Minibinder substitutions against a Mycoplasmoides thioredoxin family protein

The binder, 89 residues long, covers a surface of helices and loops beside the Cys-Gly-Val-Cys motif of its target, a thioredoxin family protein from Mycoplasmoides. Every structure and outcome described here is computed, not measured.

Target sequence, possibly a single domain: MSGFKLIKLSELEKILDDTSQPLDKPLVVLFKWEKCGVCTVNVPIIEKLLSSPEVIGTTYNYWIDVDKEDIWEEDQNNPRWQITVAPTYHVYDKNRKLVFEHRAFLSLEILKDVIQKQI

Starting binder: QKLVVDLFNGLSKVLDLDEPEYAEFILPDGSLGIIAVTPHPRYKKPGSDNPVIVVFAREKYWDEIRERLEKMVKEQGIDADVAVEPLYQ

This is the structural model for those sequences.
């Protein structure tokens, strides 16, 4: 609810590819793997923002395991998803359009501003 | 010289806060540096309960960052361990 929920890449694709209705909230999607060093510091900080009174409940928050889904760019195993760095953050608006992408350590103020513009 | 000042200011900021926090700084080549204090088990030294100060930066700066930061924590009497890691993983 307040933090990132692990989902399968196929589930994310289903959400993004179903254009029959707008989403009721934007998506925040985190691409990482479990032993990412930067993630061990950055993700808890971001999750605290996502649970704050200003932000809680305003977005869907998911994470994708880049190793398990085999979507590292260097491996060239997925024609649609090519992740170069962990963490990588995406924000999709209610129309499922990618409106923000950030690679590596993400500042609280940047993400907060992006989310507020989408809700 | 600038690096020493940035590390000192970053250390002071992250030690004064009750919550997970970080400071950003710019390395001499224009790349980003991040300093933070973390309880995460990834950085825990065997047999140590010390907090860990981690810096994320380009590898060419790791030795200097570790040396400078370890000296600072020792001189200030802070019981903390130091870790350095790549920013881009």
């Amino acid at each position: 609810m307040s933090g990132f929920k692990l989902i399968k890449l196929s589930e994310l694709e289903k959400i993004l590819d179903d254009t029959s209705q707008p989403l009721d909230k934007p998506l925040v999607v985190l691409f990482k793997w479990e032993k990412c060093g930067v993630c061990t510091v950055n993700v808890p900080i971001i999750e605290k923002l996502l649970s704050s009174p200003e932000v809680i409940g305003t977005t869907y928050n998911y994470w994708i395991d880049v190793d398990k889904e085999d979507i590292w760019e260097e491996d060239q195993n997925n024609p649609r998803w090519q992740i170069t760095v962990a963490p990588t953050y995406h924000v999709y608006d209610k129309n499922r359009k990618l409106v923000f992408e950030h690679r590596a350590f993400l500042s609280l103020e940047i993400l907060k501003d992006v989310i507020q513009k989408q809700i | 010289q600038k690096l020493v000042v940035d590390l000192f200011n970053g250390l002071s900021k992250v030690l004064d806060l009750d919550e997970p926090e970080y400071a950003e700084f710019i390395l001499p080549d224009g790349s980003l540096g991040i300093i933070a204090v973390t309880p995460h088990p990834r950085y825990k030294k065997p047999g140590s309960d010390n907090p860990v100060i981690v810096v994320f930066a380009r590898e060419k700066y790791w030795d200097e960052i570790r040396e400078r930061l370890e000296k600072m924590v020792k001189e200030q009497g802070i019981d903390a361990d130091v870790a350095v890691e790549p920013l881009y993983q």

Each round makes substitutions in the best binder so far, called the template, and is compared with it.

The first round changes leucine 32 to lysine, at a strand position with no steady target contact. Under this substitution, predicted affinity holds steady, and the template stays. The lysine only grazes target Phe105, probably too peripheral a contact to matter.

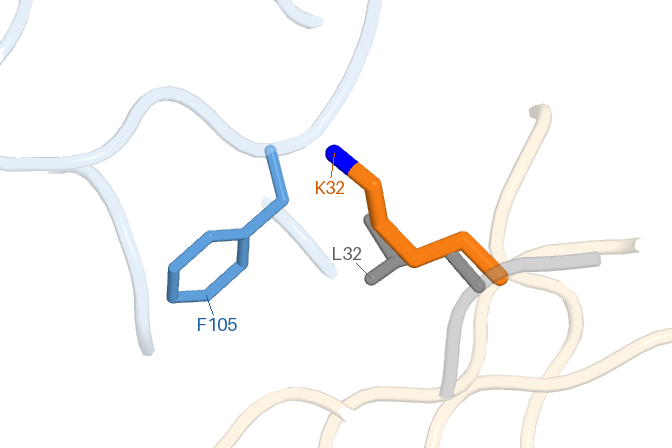
Leucine 32 to lysine near target Phe105, with the old side chain gray, the new one orange and the target blue. Throughout, dashed lines are the polar contacts of just the one model drawn; the text goes by what most predictions agree on, which may be fewer bonds.

Next come tyrosine 22 to histidine and threonine 38 to glycine, both on strands. Tyr22 lies against target Ile45 and Phe105 and hydrogen-bonds to the Leu108 backbone, while Thr38 rests on target Val41. When the pair is introduced, predicted binding is greatly weakened. The variant cannot be placed reliably on the target. Both changes remove nonpolar surface, and either could be responsible.

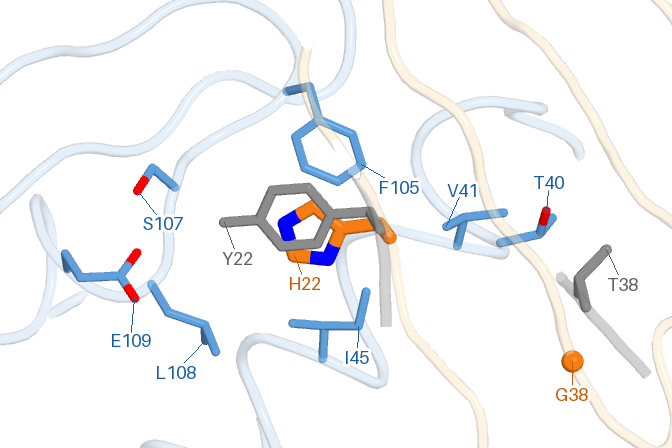
Tyrosine 22 to histidine and threonine 38 to glycine, overlaid on the template's pose near target Val41, Ile45, Phe105 and Leu108.

Leucine 87 to phenylalanine alters a loop residue that brushes target Val38, Ala104 and Phe105. If it goes ahead, the template is expected to remain by far the better binder. No dependable binding mode emerges, perhaps because the ring is too bulky for the space.

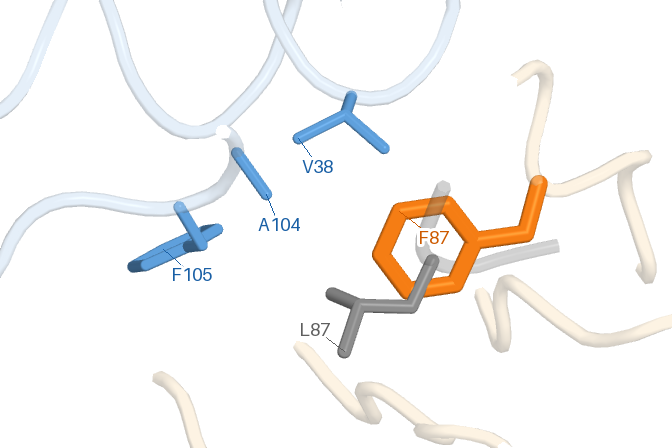
Leucine 87 to phenylalanine beside target Val38, Ala104 and Phe105.

Leucine 11 to proline falls in a loop with no lasting target contact. Under this substitution, predicted affinity goes up, and the variant becomes the template. Proline makes no steady contact either, so contacts do not explain the gain, though it may stiffen the loop.

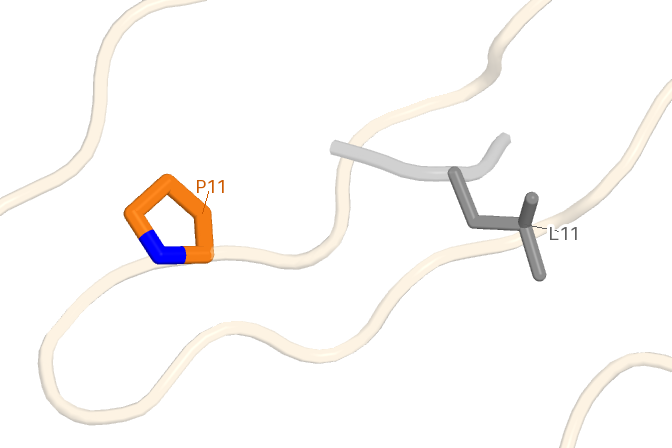
Leucine 11 to proline in the superimposed binders, with no target residue close enough to show.

The next round pairs tryptophan 62 to phenylalanine with glutamine 89 to serine. Trp62, in a helix, has no steady target contact, and the terminal Gln89 skims target Cys36, Gly37, Trp72, Val85 and Ala86. When both are introduced, modelled binding improves, and both are carried forward. Phe62 stays clear of the target, while Ser89 forms a backbone-to-backbone hydrogen bond with target Ala86. Binder Ala36 also settles against target Val41, and Tyr22 loses a contact with target Ser107. A smaller terminal residue may let the backbones approach, but neither substitution is tested alone.

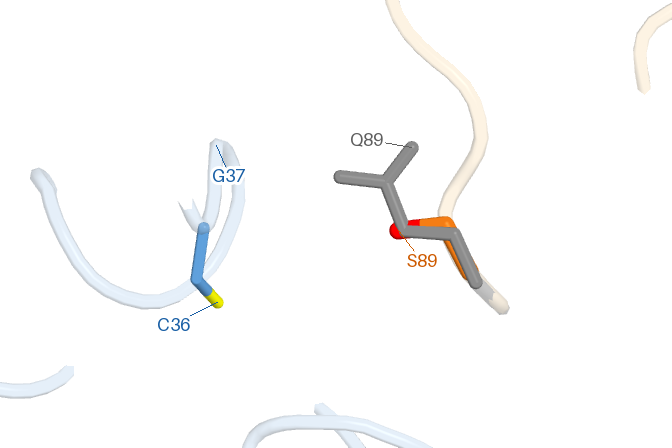
Glutamine 89 to serine near target Cys36 and Gly37.

Arginine 42 to lysine changes a loop residue that hydrogen-bonds to the backbone of target Lys35 and lies against Gly37 and Thr40. If it goes ahead, the template is predicted to bind far better than the variant. Lysine only brushes target Lys35, Cys36, Gly37 and Thr40, and the hydrogen bond is gone. Positive charge alone seems unable to replace arginine's long reach and flat guanidinium group.

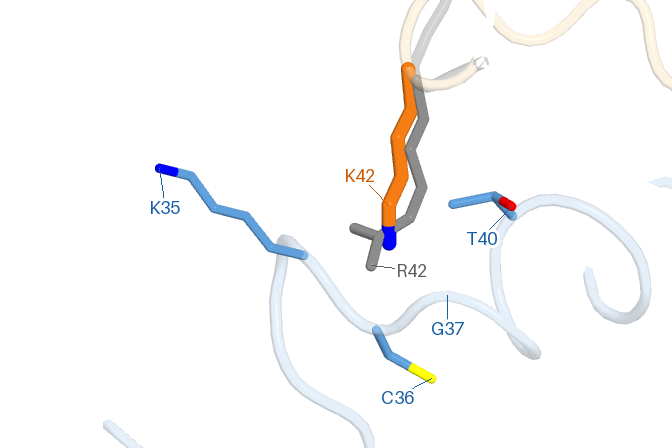
Arginine 42 to lysine beside target Lys35, Cys36, Gly37 and Thr40.

Histidine 40 to tyrosine comes with glutamate 85 to alanine. His40, in a loop, rests on target Thr40, and Glu85, on a strand, grazes target Gly37. Under these substitutions, computed affinity drops sharply. The variant's placement is uncertain, and the cost of the larger ring cannot be separated from that of the lost acid.

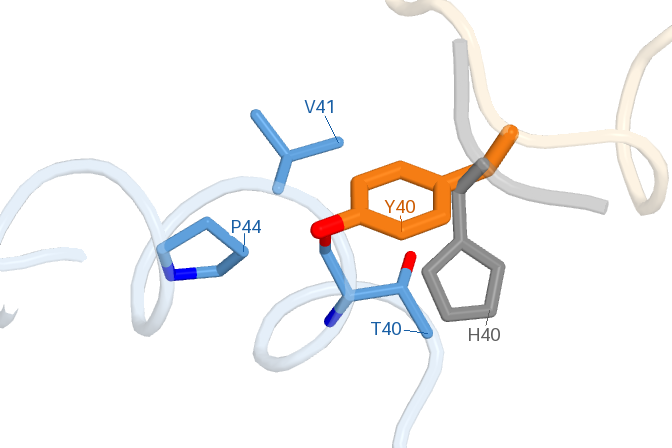
Histidine 40 to tyrosine near target Thr40, Val41 and Pro44.

Phenylalanine 56 to arginine replaces a strand residue that covers target Gly37, Val38 and Val41. When it is introduced, predicted binding is much weaker. No reliable complex is found, probably because a charge now faces a nonpolar patch suited to a flat ring.

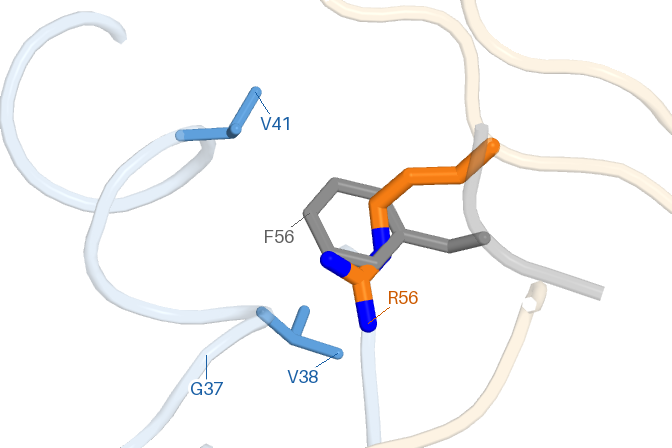
Phenylalanine 56 to arginine facing target Gly37, Val38 and Val41.

Arginine 42 to isoleucine returns to the residue that meets target Lys35, Gly37 and Thr40. If it goes ahead, the template is expected to stay far ahead as a binder. Isoleucine keeps contact only with Thr40, and binder Tyr43 loses a hydrogen bond to that target residue. A hydrocarbon side chain cannot bond to the Lys35 backbone, which likely contributes.

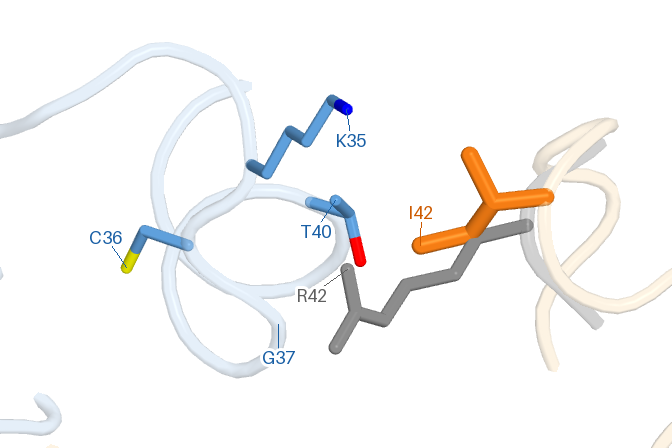
Isoleucine in place of arginine 42, with target Lys35, Cys36, Gly37 and Thr40.

Arginine 42 to histidine puts a polar ring at the same site. Under this substitution, predicted affinity falls steeply. Histidine holds no steady target contact, and the bond from binder Tyr43 to target Thr40 again disappears. Histidine can donate hydrogen bonds but is probably too short here.

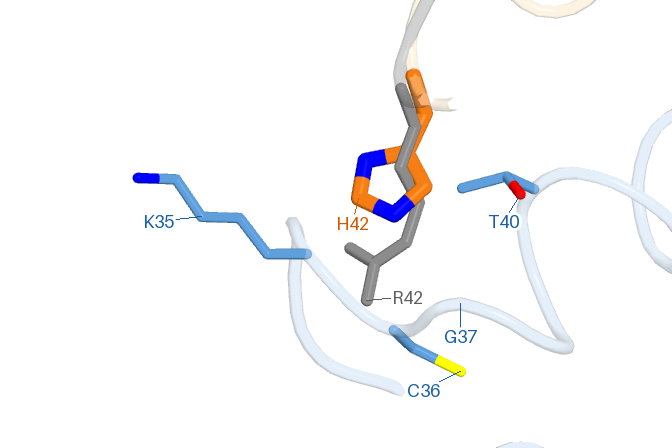
Arginine 42 to histidine near target Lys35, Cys36, Gly37 and Thr40.

Alanine 36 to methionine enlarges a strand residue that sits against target Val41. When it is introduced, modelled binding is severely weakened. The variant finds no trustworthy position, which suggests there is little spare room between this strand and the target helix.

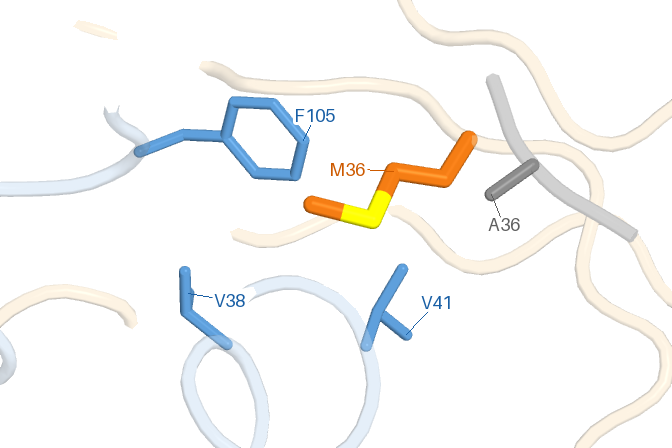
Alanine 36 to methionine among target Val38, Val41 and Phe105.

Glutamate 85 to aspartate shortens the acid that grazes target Gly37. If it goes ahead, the template is predicted to be outperformed, so the variant takes its place. Aspartate touches Gly37 just as lightly, and binder Tyr43 loses its bond to target Thr40, so that bond appears dispensable. The contacts do not explain the gain.

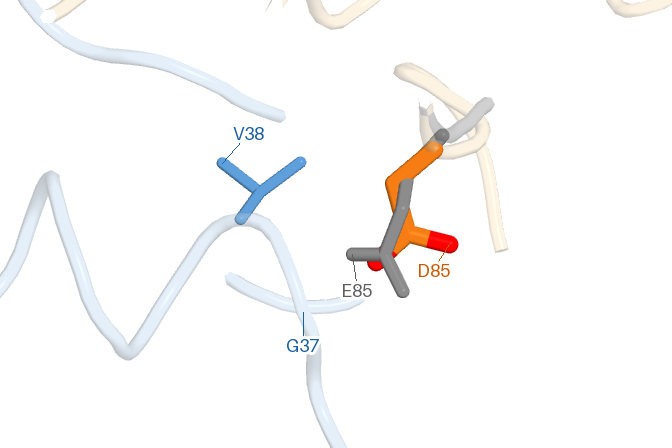
Glutamate 85 to aspartate near target Gly37 and Val38.

Tyrosine 22 to asparagine removes the ring that spans target Ile45 and Phe105 and bonds to the Leu108 backbone. Under this substitution, computed affinity goes down heavily. Asparagine retains only the Phe105 contact. Tyrosine probably suits this spot because its ring covers nonpolar surface while its hydroxyl reaches the backbone beyond.

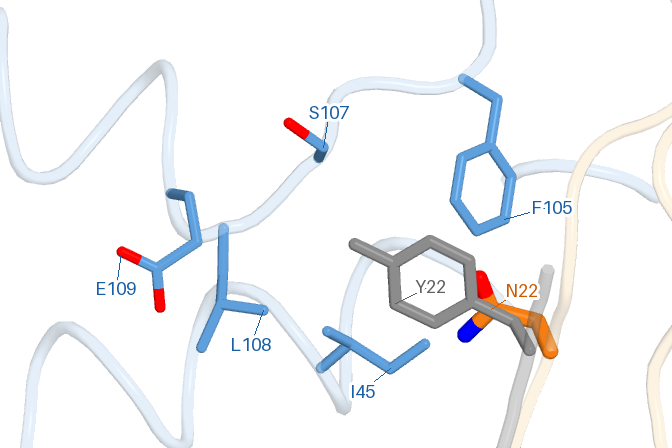
Tyrosine 22 to asparagine near target Ile45, Phe105 and Leu108.

Leucine 87 to alanine trims the side chain that brushes target Val38, Ala104 and Phe105. When it is introduced, predicted binding is weakened. Alanine still skims Val38 and Ala104 but no longer reaches Phe105. Since phenylalanine fares even worse, the space seems to suit a medium-sized aliphatic residue.

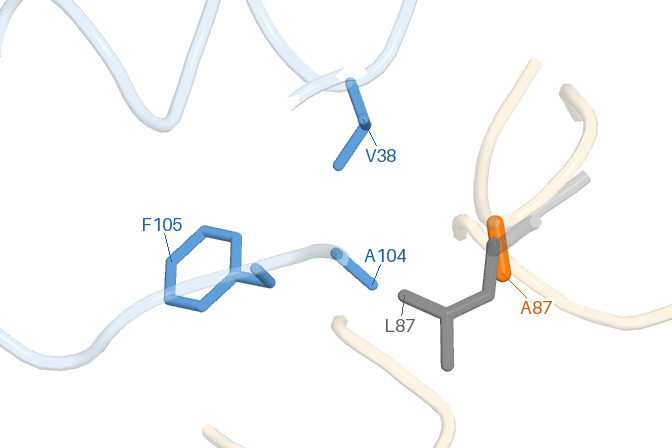
Leucine 87 to alanine beside target Val38, Ala104 and Phe105.

Arginine 42 to isoleucine is now combined with serine 89 to aspartate. In this template Arg42 bonds to target Lys35 and rests on Gly37, and Ser89 pairs with the backbone of target Ala86. If both go ahead, the template is expected to be much the better binder. Ile42 touches only target Thr40, and Asp89 has no steady contact. Isoleucine alone was already very costly, so the aspartate's share is unknown.

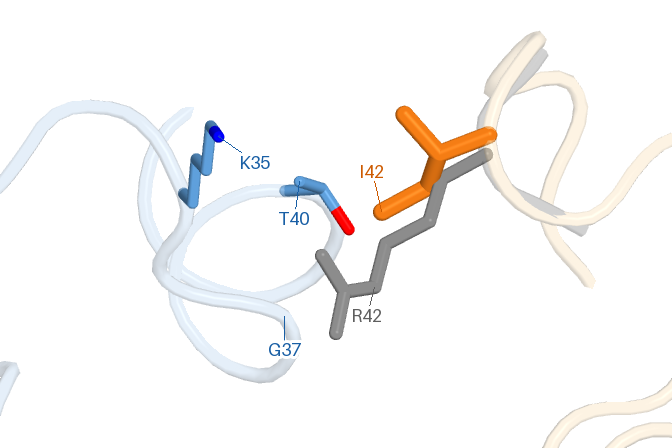
Arginine 42 to isoleucine, from the paired variant, near target Lys35, Gly37 and Thr40.

Arginine 42 to threonine and tyrosine 43 to valine shorten neighboring loop residues, which hydrogen-bond to the backbones of target Lys35 and Gly37, respectively. Under these substitutions, predicted affinity goes far down. The binder cannot be placed with confidence. Neither replacement is likely to reach its backbone partner, though their effects cannot be separated.

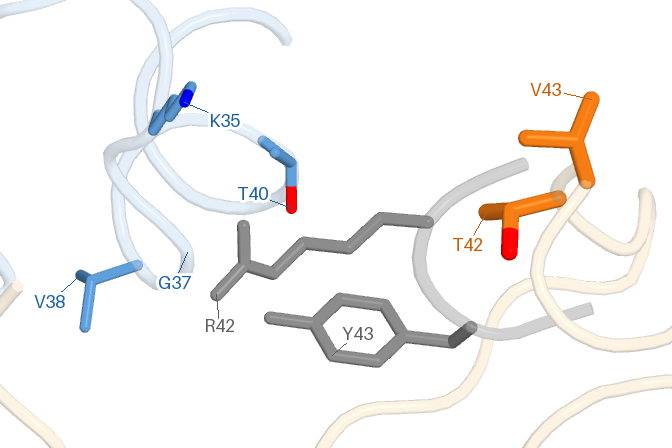
Arginine 42 to threonine and tyrosine 43 to valine, overlaid on the template's pose near target Lys35, Gly37, Val38 and Thr40.

Aspartate 85 to glutamate accompanies tyrosine 88 to isoleucine. Asp85 grazes target Gly37, and Tyr88, in the terminal loop, lies against target Val85 and Ala104. When both are introduced, modelled binding is greatly weakened. Glu85 still grazes Gly37, while Ile88 only brushes the tyrosine's partners. Binder Thr38 regains contact with target Val41, and Tyr43 its bond to target Thr40, without rescuing the design. Restoring glutamate undoes an earlier gain, and losing the broad ring probably adds to the cost.

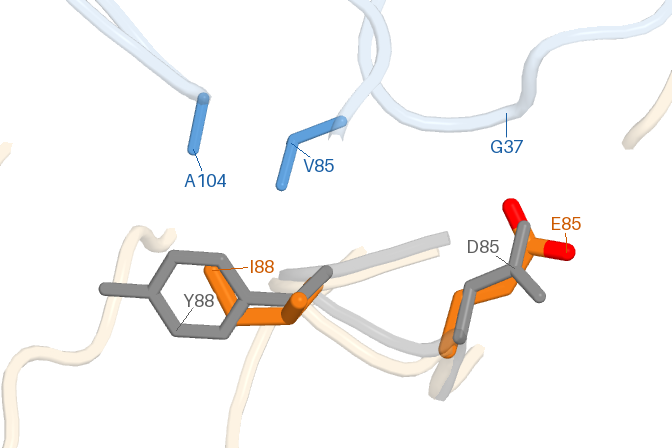
Tyrosine 88 to isoleucine and aspartate 85 to glutamate, with target Gly37, Val85 and Ala104.

The best design overall carries leucine 11 to proline, tryptophan 62 to phenylalanine, glutamate 85 to aspartate and glutamine 89 to serine. It is predicted to bind far better than the starting binder, with a confidently modelled interface.

Final binder: QKLVVDLFNGPSKVLDLDEPEYAEFILPDGSLGIIAVTPHPRYKKPGSDNPVIVVFAREKYFDEIRERLEKMVKEQGIDADVAVDPLYS

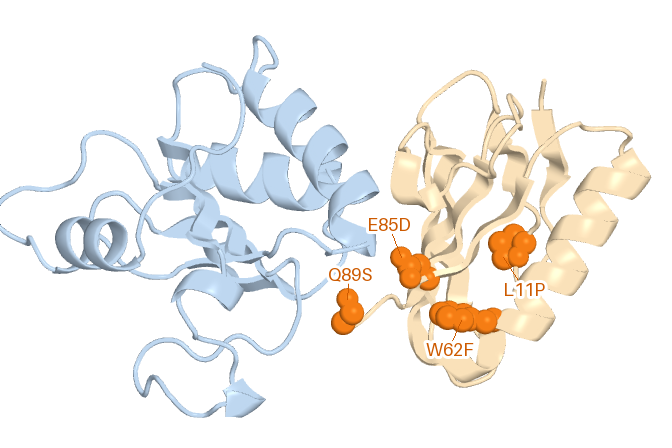
The final complex, with the target pale blue, the binder pale orange and the substituted side chains as orange spheres.

Against this target, the predictions favor nonpolar cover combined with hydrogen bonds to exposed backbone. On the binder's strands, that means aromatic Phe56 over target Gly37, Val38 and Val41, small Ala36 against Val41, and Tyr22 across Ile45 and Phe105, reaching the Leu108 backbone. In the loops, they favor arginine at binder position 42 for the target Lys35 backbone and medium-sized leucine at 87. Binder Tyr43, His40 and Tyr88, which meet target Gly37, Thr40 and the Val85 and Ala104 pair, respectively, look worth keeping, although they are changed only in combination. Binder Ile34 lies against target Phe105 and is untested.

The predictions also favor proline at binder position 11, aspartate at 85, and Phe62 together with Ser89, whose backbone pairs with target Ala86. They disfavor a positive charge at 56, extra bulk at 36 or 87, smaller side chains at 22 or 87, and every replacement tried for Arg42, even lysine.